The starting design is a 66-residue minibinder that lays its second helix, the following loop and its third helix against a GNAT-family acetyltransferase from Bacteroidota.

Target: MNNIIYKSCTLEKELVNILELQNENHYSSLSAGEIVSQGFLTCTHSLELLRNLNDVAPHIIATSNNKVIAYLLTMTATAERDLPFLKPMFNEFRKIAYKDKTISGYNYLIVGQVCIAKGFRGQGILEENYHLYKTLYRDKFDFAITEIATRNERSLKAHKRIGFKEIHRYFSPEGEEWSIVILDW

Starting binder: SKLSLDDIDPERIKKLSPEKRKEAEEKILMLFHYAFKAPPNDDDEVMKEIDEKFQKILREILEIRN

Co-folded model of the target and the binder:
């Protein structure tokens, strides 16, 4: 039986493992290549970016045999400066009414990315990662928020099952439709 | 073979005219937003659509010239 440990990201080697898993399983979200705008220079320093995000609010990880096999990237509103390509999402947060003010008026926590290594999927790991996430952050933040492409039916279903609720949809400049979803602890 | 973000040469982008540089930078931002939030590589139908969109945007960036 695999011994899976659920924890906050606290070690440099764990950040390196997150980066490795990210590069293996995402299309190239933080990969190399210096890009001339100031916002794009952070793409050439992916480990430093992950570290800086982690320093603000630790990522949630699952490990097997001392290797990261799943993660939730954790970000706050301060990430807009470092991740300017998410500006469309942050612009929507400034517009959307939720209860008695806009989303941007709350102390929210962002799920930036989720990833589970191939071979570990379908074992309830996402649910356990979110259980720890909720335990660690519900007393520090008003709610969790993220966006999911509406074509990503698997992710929409998984997050709904965890308790996320859709509050808004929008089209990003490239024409992709996004669902903004909230986990109100 | 398929294009990747590594095919974008930052020095070439810097040397474009101001108008062409702005156009390239806007498309690069769109590409990163899409790539950052795209699902992991495990659903063939969704991944095919993602690959096609990603490749289209990448080709548009690489074709921008003065």
């Amino acid at each position: 039986m695999n011994n899976i440990i659920y924890k906050s990201c606290t070690l440099e080697k764990e950040l390196v493992n997150i980066l490795e898993l990210q590069n293996e399983n995402h299309y190239s979200s933080l990969s190399a290549g210096e890009i001339v705008s100031q916002g794009f220079l952070t793409c050439t320093h992916s480990l430093e970016l992950l570290r800086n995000l982690n320093d603000v609010a630790p990522h949630i990880i699952a490990t097997s045999n001392n290797k990261v096999i799943a993660y939730l990237l954790t970000m706050t509103a301060t990430a807009e400066r470092d991740l300017p390509f998410l500006k469309p999402m942050f612009n929507e947060f400034r517009k959307i009414a939720y209860k008695d003010k806009t989303i941007s008026g709350y102390n929210y926590l962002i799920v930036g990315q989720v990833c589970i290594a191939k071979g570990f999927r379908g074992q309830g790991i996402l649910e356990e990662n979110y259980h720890l996430y909720k335990t660690l952050y519900r007393d520090k933040f008003d709610f969790a928020i993220t966006e999911i492409a509406t074509r990503n039916e698997r992710s929409l279903k998984a997050h709904k099952r965890i308790g996320f609720k859709e509050i808004h949809r929008y089209f990003s400049p490239e024409g992709e439709e996004w669902s903004i979803v909230i986990l109100d602890w | 073979s398929k294009l990747s973000l590594d095919d974008i040469d930052p020095e070439r982008i810097k040397k474009l005219s101001p108008e062409k540089r702005k156009e390239a930078e806007e498309k690069i931002l769109m590409l990163f937003h899409y790539a950052f939030k795209a699902p992991p590589n495990d659903d063939d139908e969704v991944m095919k659509e993602i690959d096609e969109k990603f490749q289209k945007i990448l080709r548009e960036i690489l074709e921008i010239r003065n």

On helix 2, the binder's F36 sits among target L30, L73, F85 and L86, while its H33 and K37 hydrogen-bond to target E147. The loop's D42 and D43 pair with target arginines. All structures here, and all verdicts on binding, come from computation rather than measurement.

## Positions 25, 33, 37 and 42

What does E25I+H33K+K37S+D42Q do to the starting design? It is predicted to be harmful. The binder's E25 lay against target F40, its H33 and K37 engaged target E147 and W178, and its D42 paired with target R121 and R154. The variant cannot be placed reliably, so we cannot tell which replacement matters.

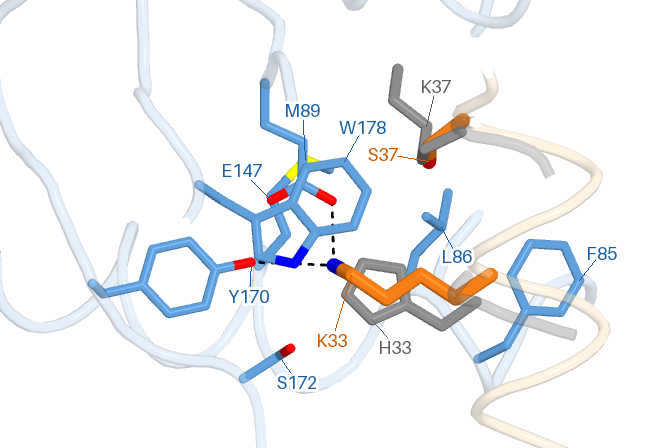
H33K+K37S near target F85, E147 and W178, with old side chains gray, new ones orange and target residues blue. Dashes in these pictures mark polar contacts in a single prediction; a bond that most other predictions lack is treated as absent in the text.

## Positions 10, 32, 36 and 43

How about P10E+F32Y+F36L+D43E? This variant ranks far lower, with no dependable placement. Both phenylalanines touched target F85, the proline met target I35, and the aspartate paired with target R154. Leucine may underfill the hydrophobic pocket around binder position 36, though any of the changes could contribute.

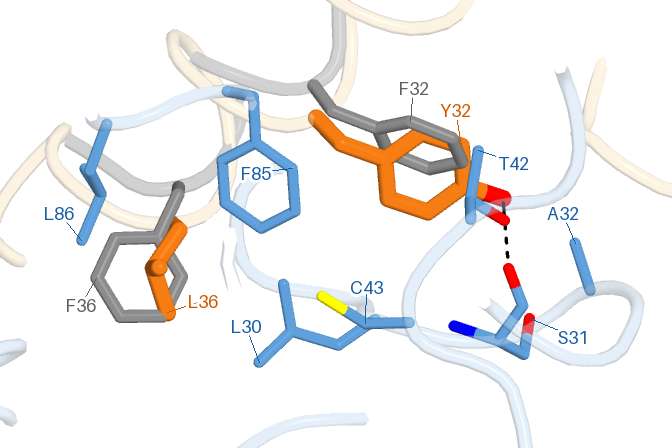
F36L+F32Y near target L30, F85 and L86.

## Positions 21, 32, 40 and 46

Where does R21L+F32R+P40S+V46T land? Far below the start, and its position on the target is uncertain. The binder's R21 and V46 had no consistent partners, so suspicion falls on putting a charge beside target F85 or removing the proline that rested on target H26.

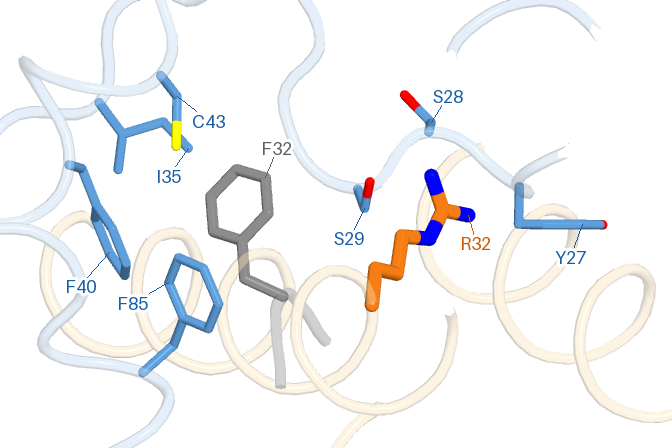
F32R, laid onto the earlier design's pose, near target F40 and F85.

## Positions 29 and 36

What follows from L29M+F36W? The pair is predicted to be harmless, ranking about level, and is not carried forward. Methionine keeps leucine's partners, target F40, P84 and F85. Tryptophan reaches target L49 and L83 and hydrogen-bonds to the G112 backbone, while binder K37 loses its bond to the backbone of target E147. The pocket appears to have room for a larger ring.

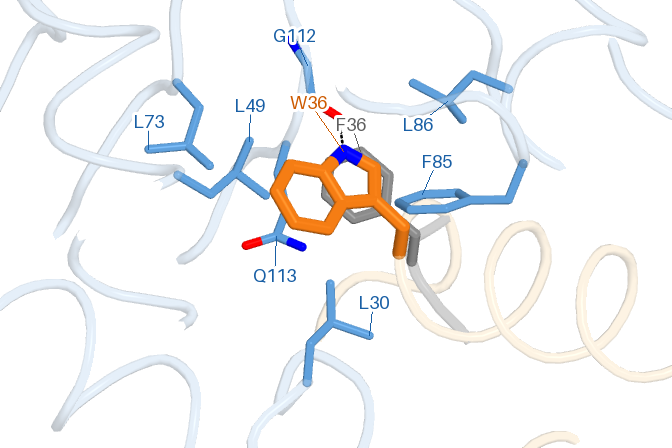
F36W among target L49, L73, F85 and G112.

## Positions 5, 11, 21 and 42

Does L5N+E11A+R21E+D42Y make a difference? The modelled interaction gets much weaker, and no trustworthy arrangement emerges. Of the replaced residues, only D42 held the target steadily, so losing its salt bridges to target R121 and R154 is a plausible cause. Effects on the binder's fold are also possible.

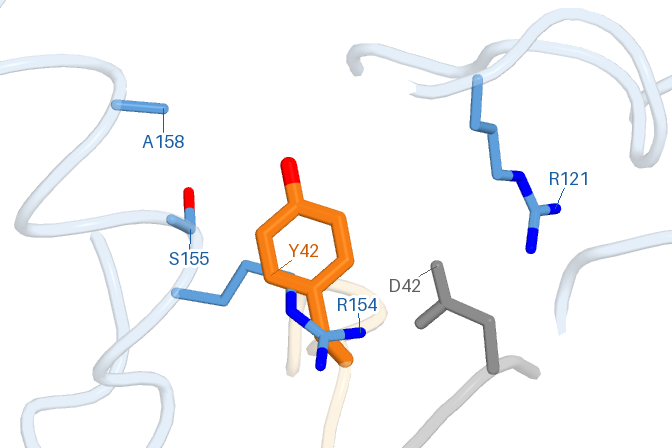
D42Y, laid onto the earlier design's pose, near target R121 and R154.

## Positions 32 and 35

How does F32T+A35V fare? It ranks lower. Threonine still touches target F85 and bonds to the L41 backbone, while valine meets target Y27 instead of S28. Binder L29 slips off target P84. Both new side chains branch at the beta carbon, which may strain helix 2.

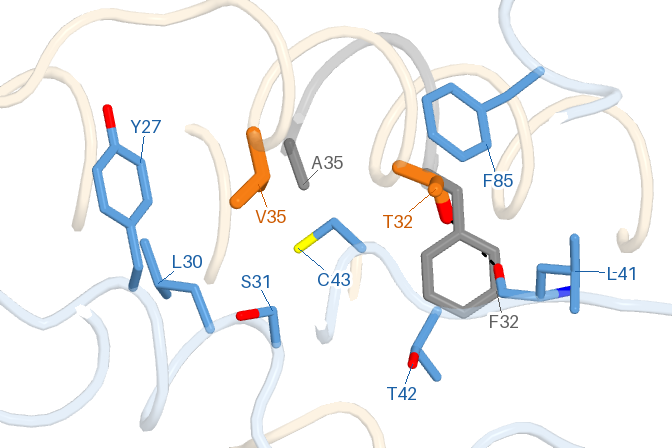
F32T+A35V near target Y27, L41 and F85.

## Positions 37 and 46

What would you expect of K37M+V46L? It ranks far higher and becomes the running best. Methionine gives up lysine's hydrogen bonds to target G112, T146 and E147, yet still lies against L86, E147 and W178. Leucine reaches target R151 and N152, where valine had no lasting contact.

Burying lysine's charge may have cost more than its bonds repaid, and methionine offers similar length without the charge. The leucine could equally be responsible, since neither change is tested alone.

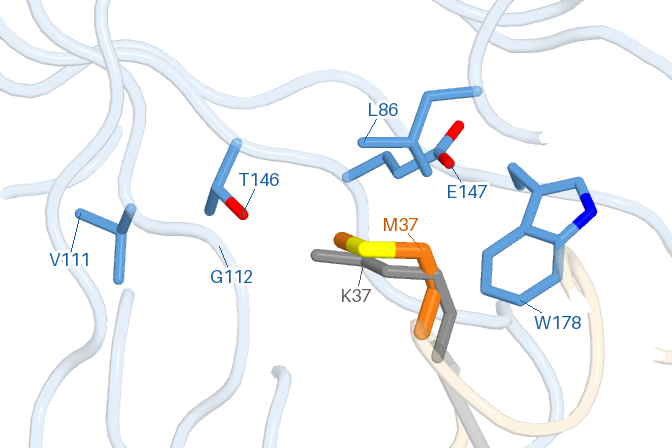
K37M among target L86, G112, E147 and W178.

## Positions 25, 26, 41 and 51

With M37 and L46 in the binder, what does E25D+E26I+N41T+D51L bring? A much weaker modelled interaction. Binder residue 25 leaves target F40 for S37 and Q38, and residue 41 trades its bond to target N152 for a backbone bond to R121. The isoleucine and leucine meet target E174 and H26, but binder F36 loses its backbone bond to target Q113. The new contacts may come at the expense of how helix 2 sits.

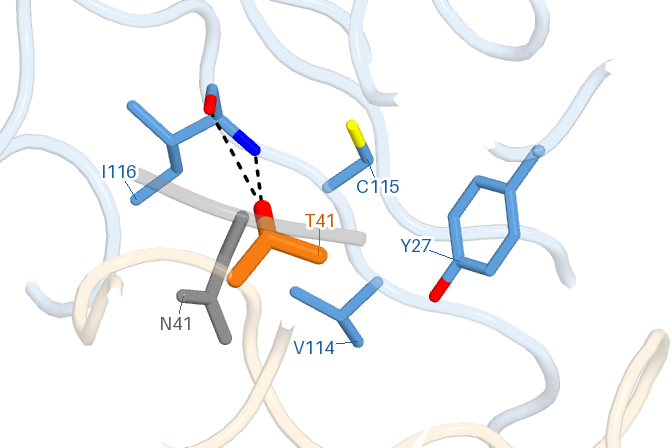
N41T, with the old binder laid onto the new pose, near target V114, C115 and I116.

## Positions 36 and 47

And F36L+M47I? This is predicted to be very harmful, and the variant finds no convincing seat. The phenylalanine was surrounded by target L73, M75, F85 and L86, and the methionine leaned on target Y27. Leucine at 36 again accompanies a large drop, suggesting that the pocket needs aromatic bulk.

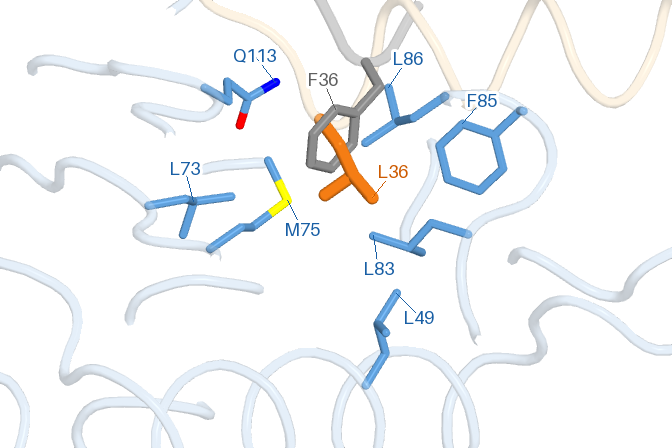
F36L among target L73, M75, F85 and L86.

## Positions 28 and 36

How does I28N+F36Q compare with the running best? It ranks far lower. Asparagine gains contact with target F40 and L41, where isoleucine only grazed I35. Glutamine bonds to target H45 and keeps F85 and L86, but lets go of L30, L73 and M75. A polar amide probably suits this greasy pocket poorly.

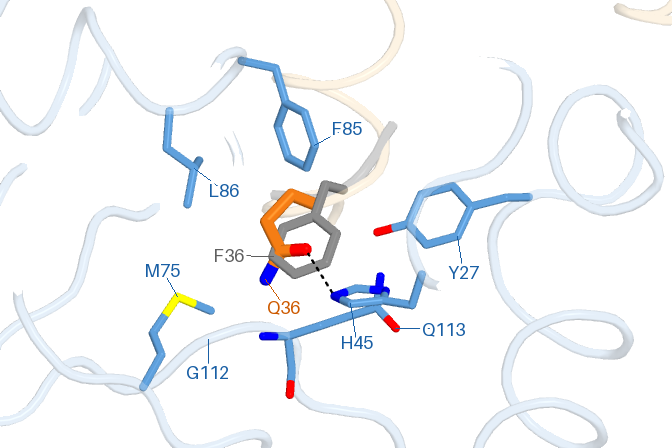
F36Q near target H45, M75, F85 and L86.

## Positions 10 and 50

What happens with P10A+I50L? The modelled interaction gets weaker. Alanine loses proline's contact with target I35, and leucine leaves target Y27 to merely brush R151. Binder K53 also releases target E174. These peripheral contacts seem to count.

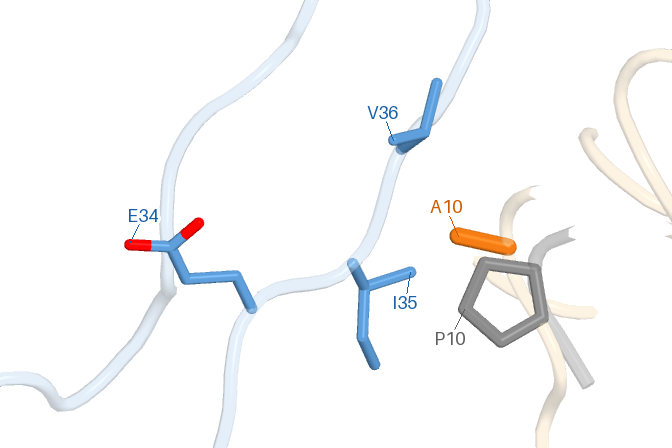
P10A near target E34, I35 and V36.

## Positions 21 and 47

Where would you put R21G+M47Q? It ranks lower, and the binder shifts. Glycine drops arginine's contact with target Q38, while residue 47 moves from target Y27 to R121. The backbone bond to target Q113 passes from binder F36 to A35. Glycine may loosen the helix, or glutamine may cover the target's tyrosine less well.

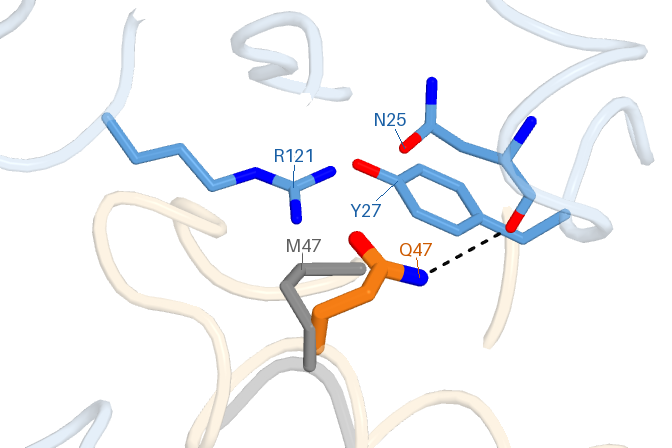
M47Q, with the old binder laid onto the new pose, near target N25, Y27 and R121.

## Positions 39 and 41

What does P39T+N41R do in the loop? It is predicted to be harmless but no real gain, so the running best stands. Threonine, like proline, only skims the target. Arginine exchanges the bond to target N152 for packing against V114 and L126 and a backbone bond to R121, perhaps an even trade.

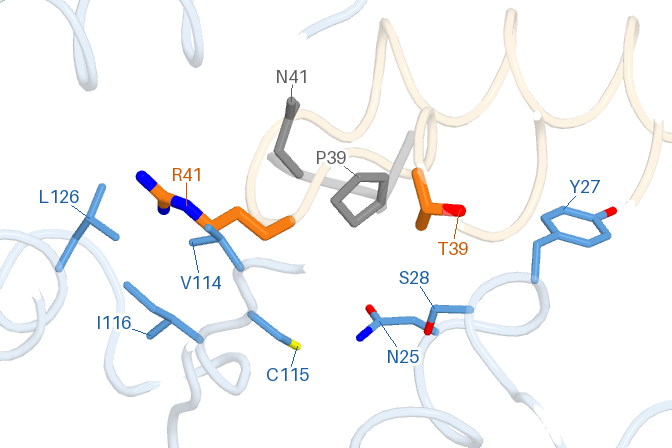
N41R+P39T near target N25, Y27, V114 and L126.

## Positions 30, 36, 38 and 49

What about M30Q+F36W+A38S+E49Q? It is predicted to be helpful and becomes the running best. Tryptophan again reaches target L49 and L83 and bonds to the G112 backbone, keeping the backbone bond to Q113. Binder Q30 retains target P173 and E174, serine makes as little contact as alanine did, and binder Q49 holds target R151 by a hydrogen bond instead of a salt bridge. Tryptophan is a tempting explanation, but its earlier variant only ranked level, so credit stays with the group.

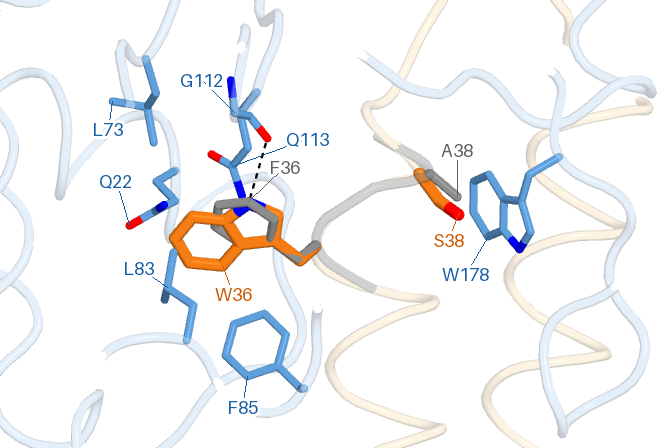
F36W+A38S near target L83, F85, G112 and W178.

## Positions 9, 14, 32 and 42

On that background, how does D9F+K14I+F32R+D42A turn out? The modelled interaction gets far weaker. Neither F9 nor I14 of the binder settles on the target. Arginine stays beside target F85, replacing a nonpolar ring with a charge. Alanine forfeits the salt bridge to target R121, and binder N41 loses its bond to target N152. The changes at 32 and 42 look the likeliest causes.

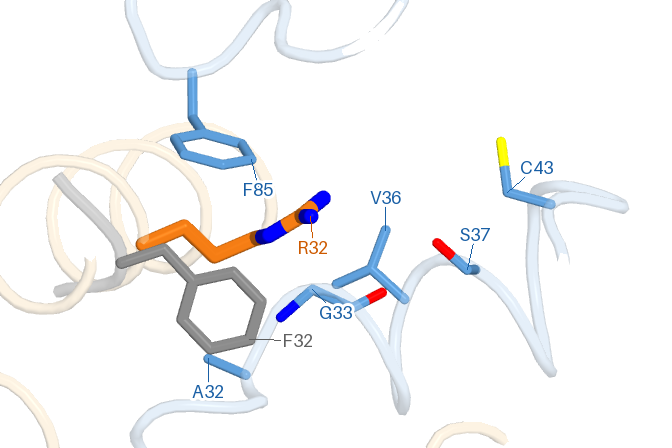
F32R near target A32, G33 and F85.

## What the predictions favor

The best design overall carries M30Q+F36W+K37M+A38S+V46L+E49Q. It ranks far above the start, with a confidently predicted interface.

Final binder: SKLSLDDIDPERIKKLSPEKRKEAEEKILQLFHYAWMSPPNDDDELMKQIDEKFQKILREILEIRN

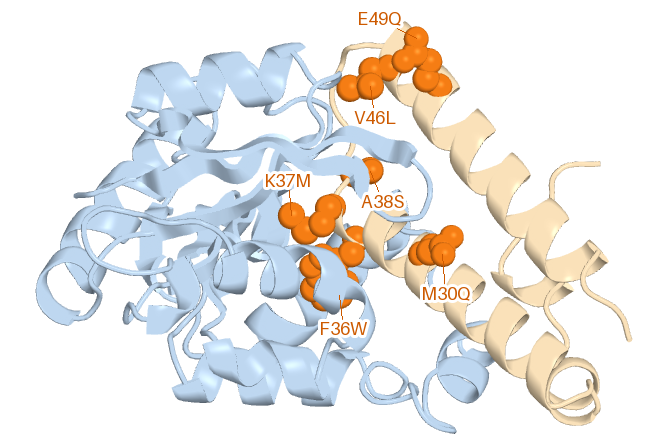
The final complex, with the target pale blue, the binder pale orange and side chains that differ from the start as orange spheres.

The predictions favor an interface centered on helix 2. They prefer phenylalanine or tryptophan at binder position 36, in the pocket lined by target L73, F85 and L86, with its backbone bonded to Q113. Beside it, they favor phenylalanine at 32 against target F85 and keep histidine at 33, bonded to target E147. The largest gain pairs uncharged methionine at 37, against target L86 and W178, with leucine at 46, against target R151 and N152.

Around that core, they favor aspartate at 42 facing target R121 and helix 3 packed against target Y27. They disfavor leucine or glutamine at 36, polar or charged replacements at 32, and removing the acid at 42. Because every variant combines changes, each of these preferences remains an inference.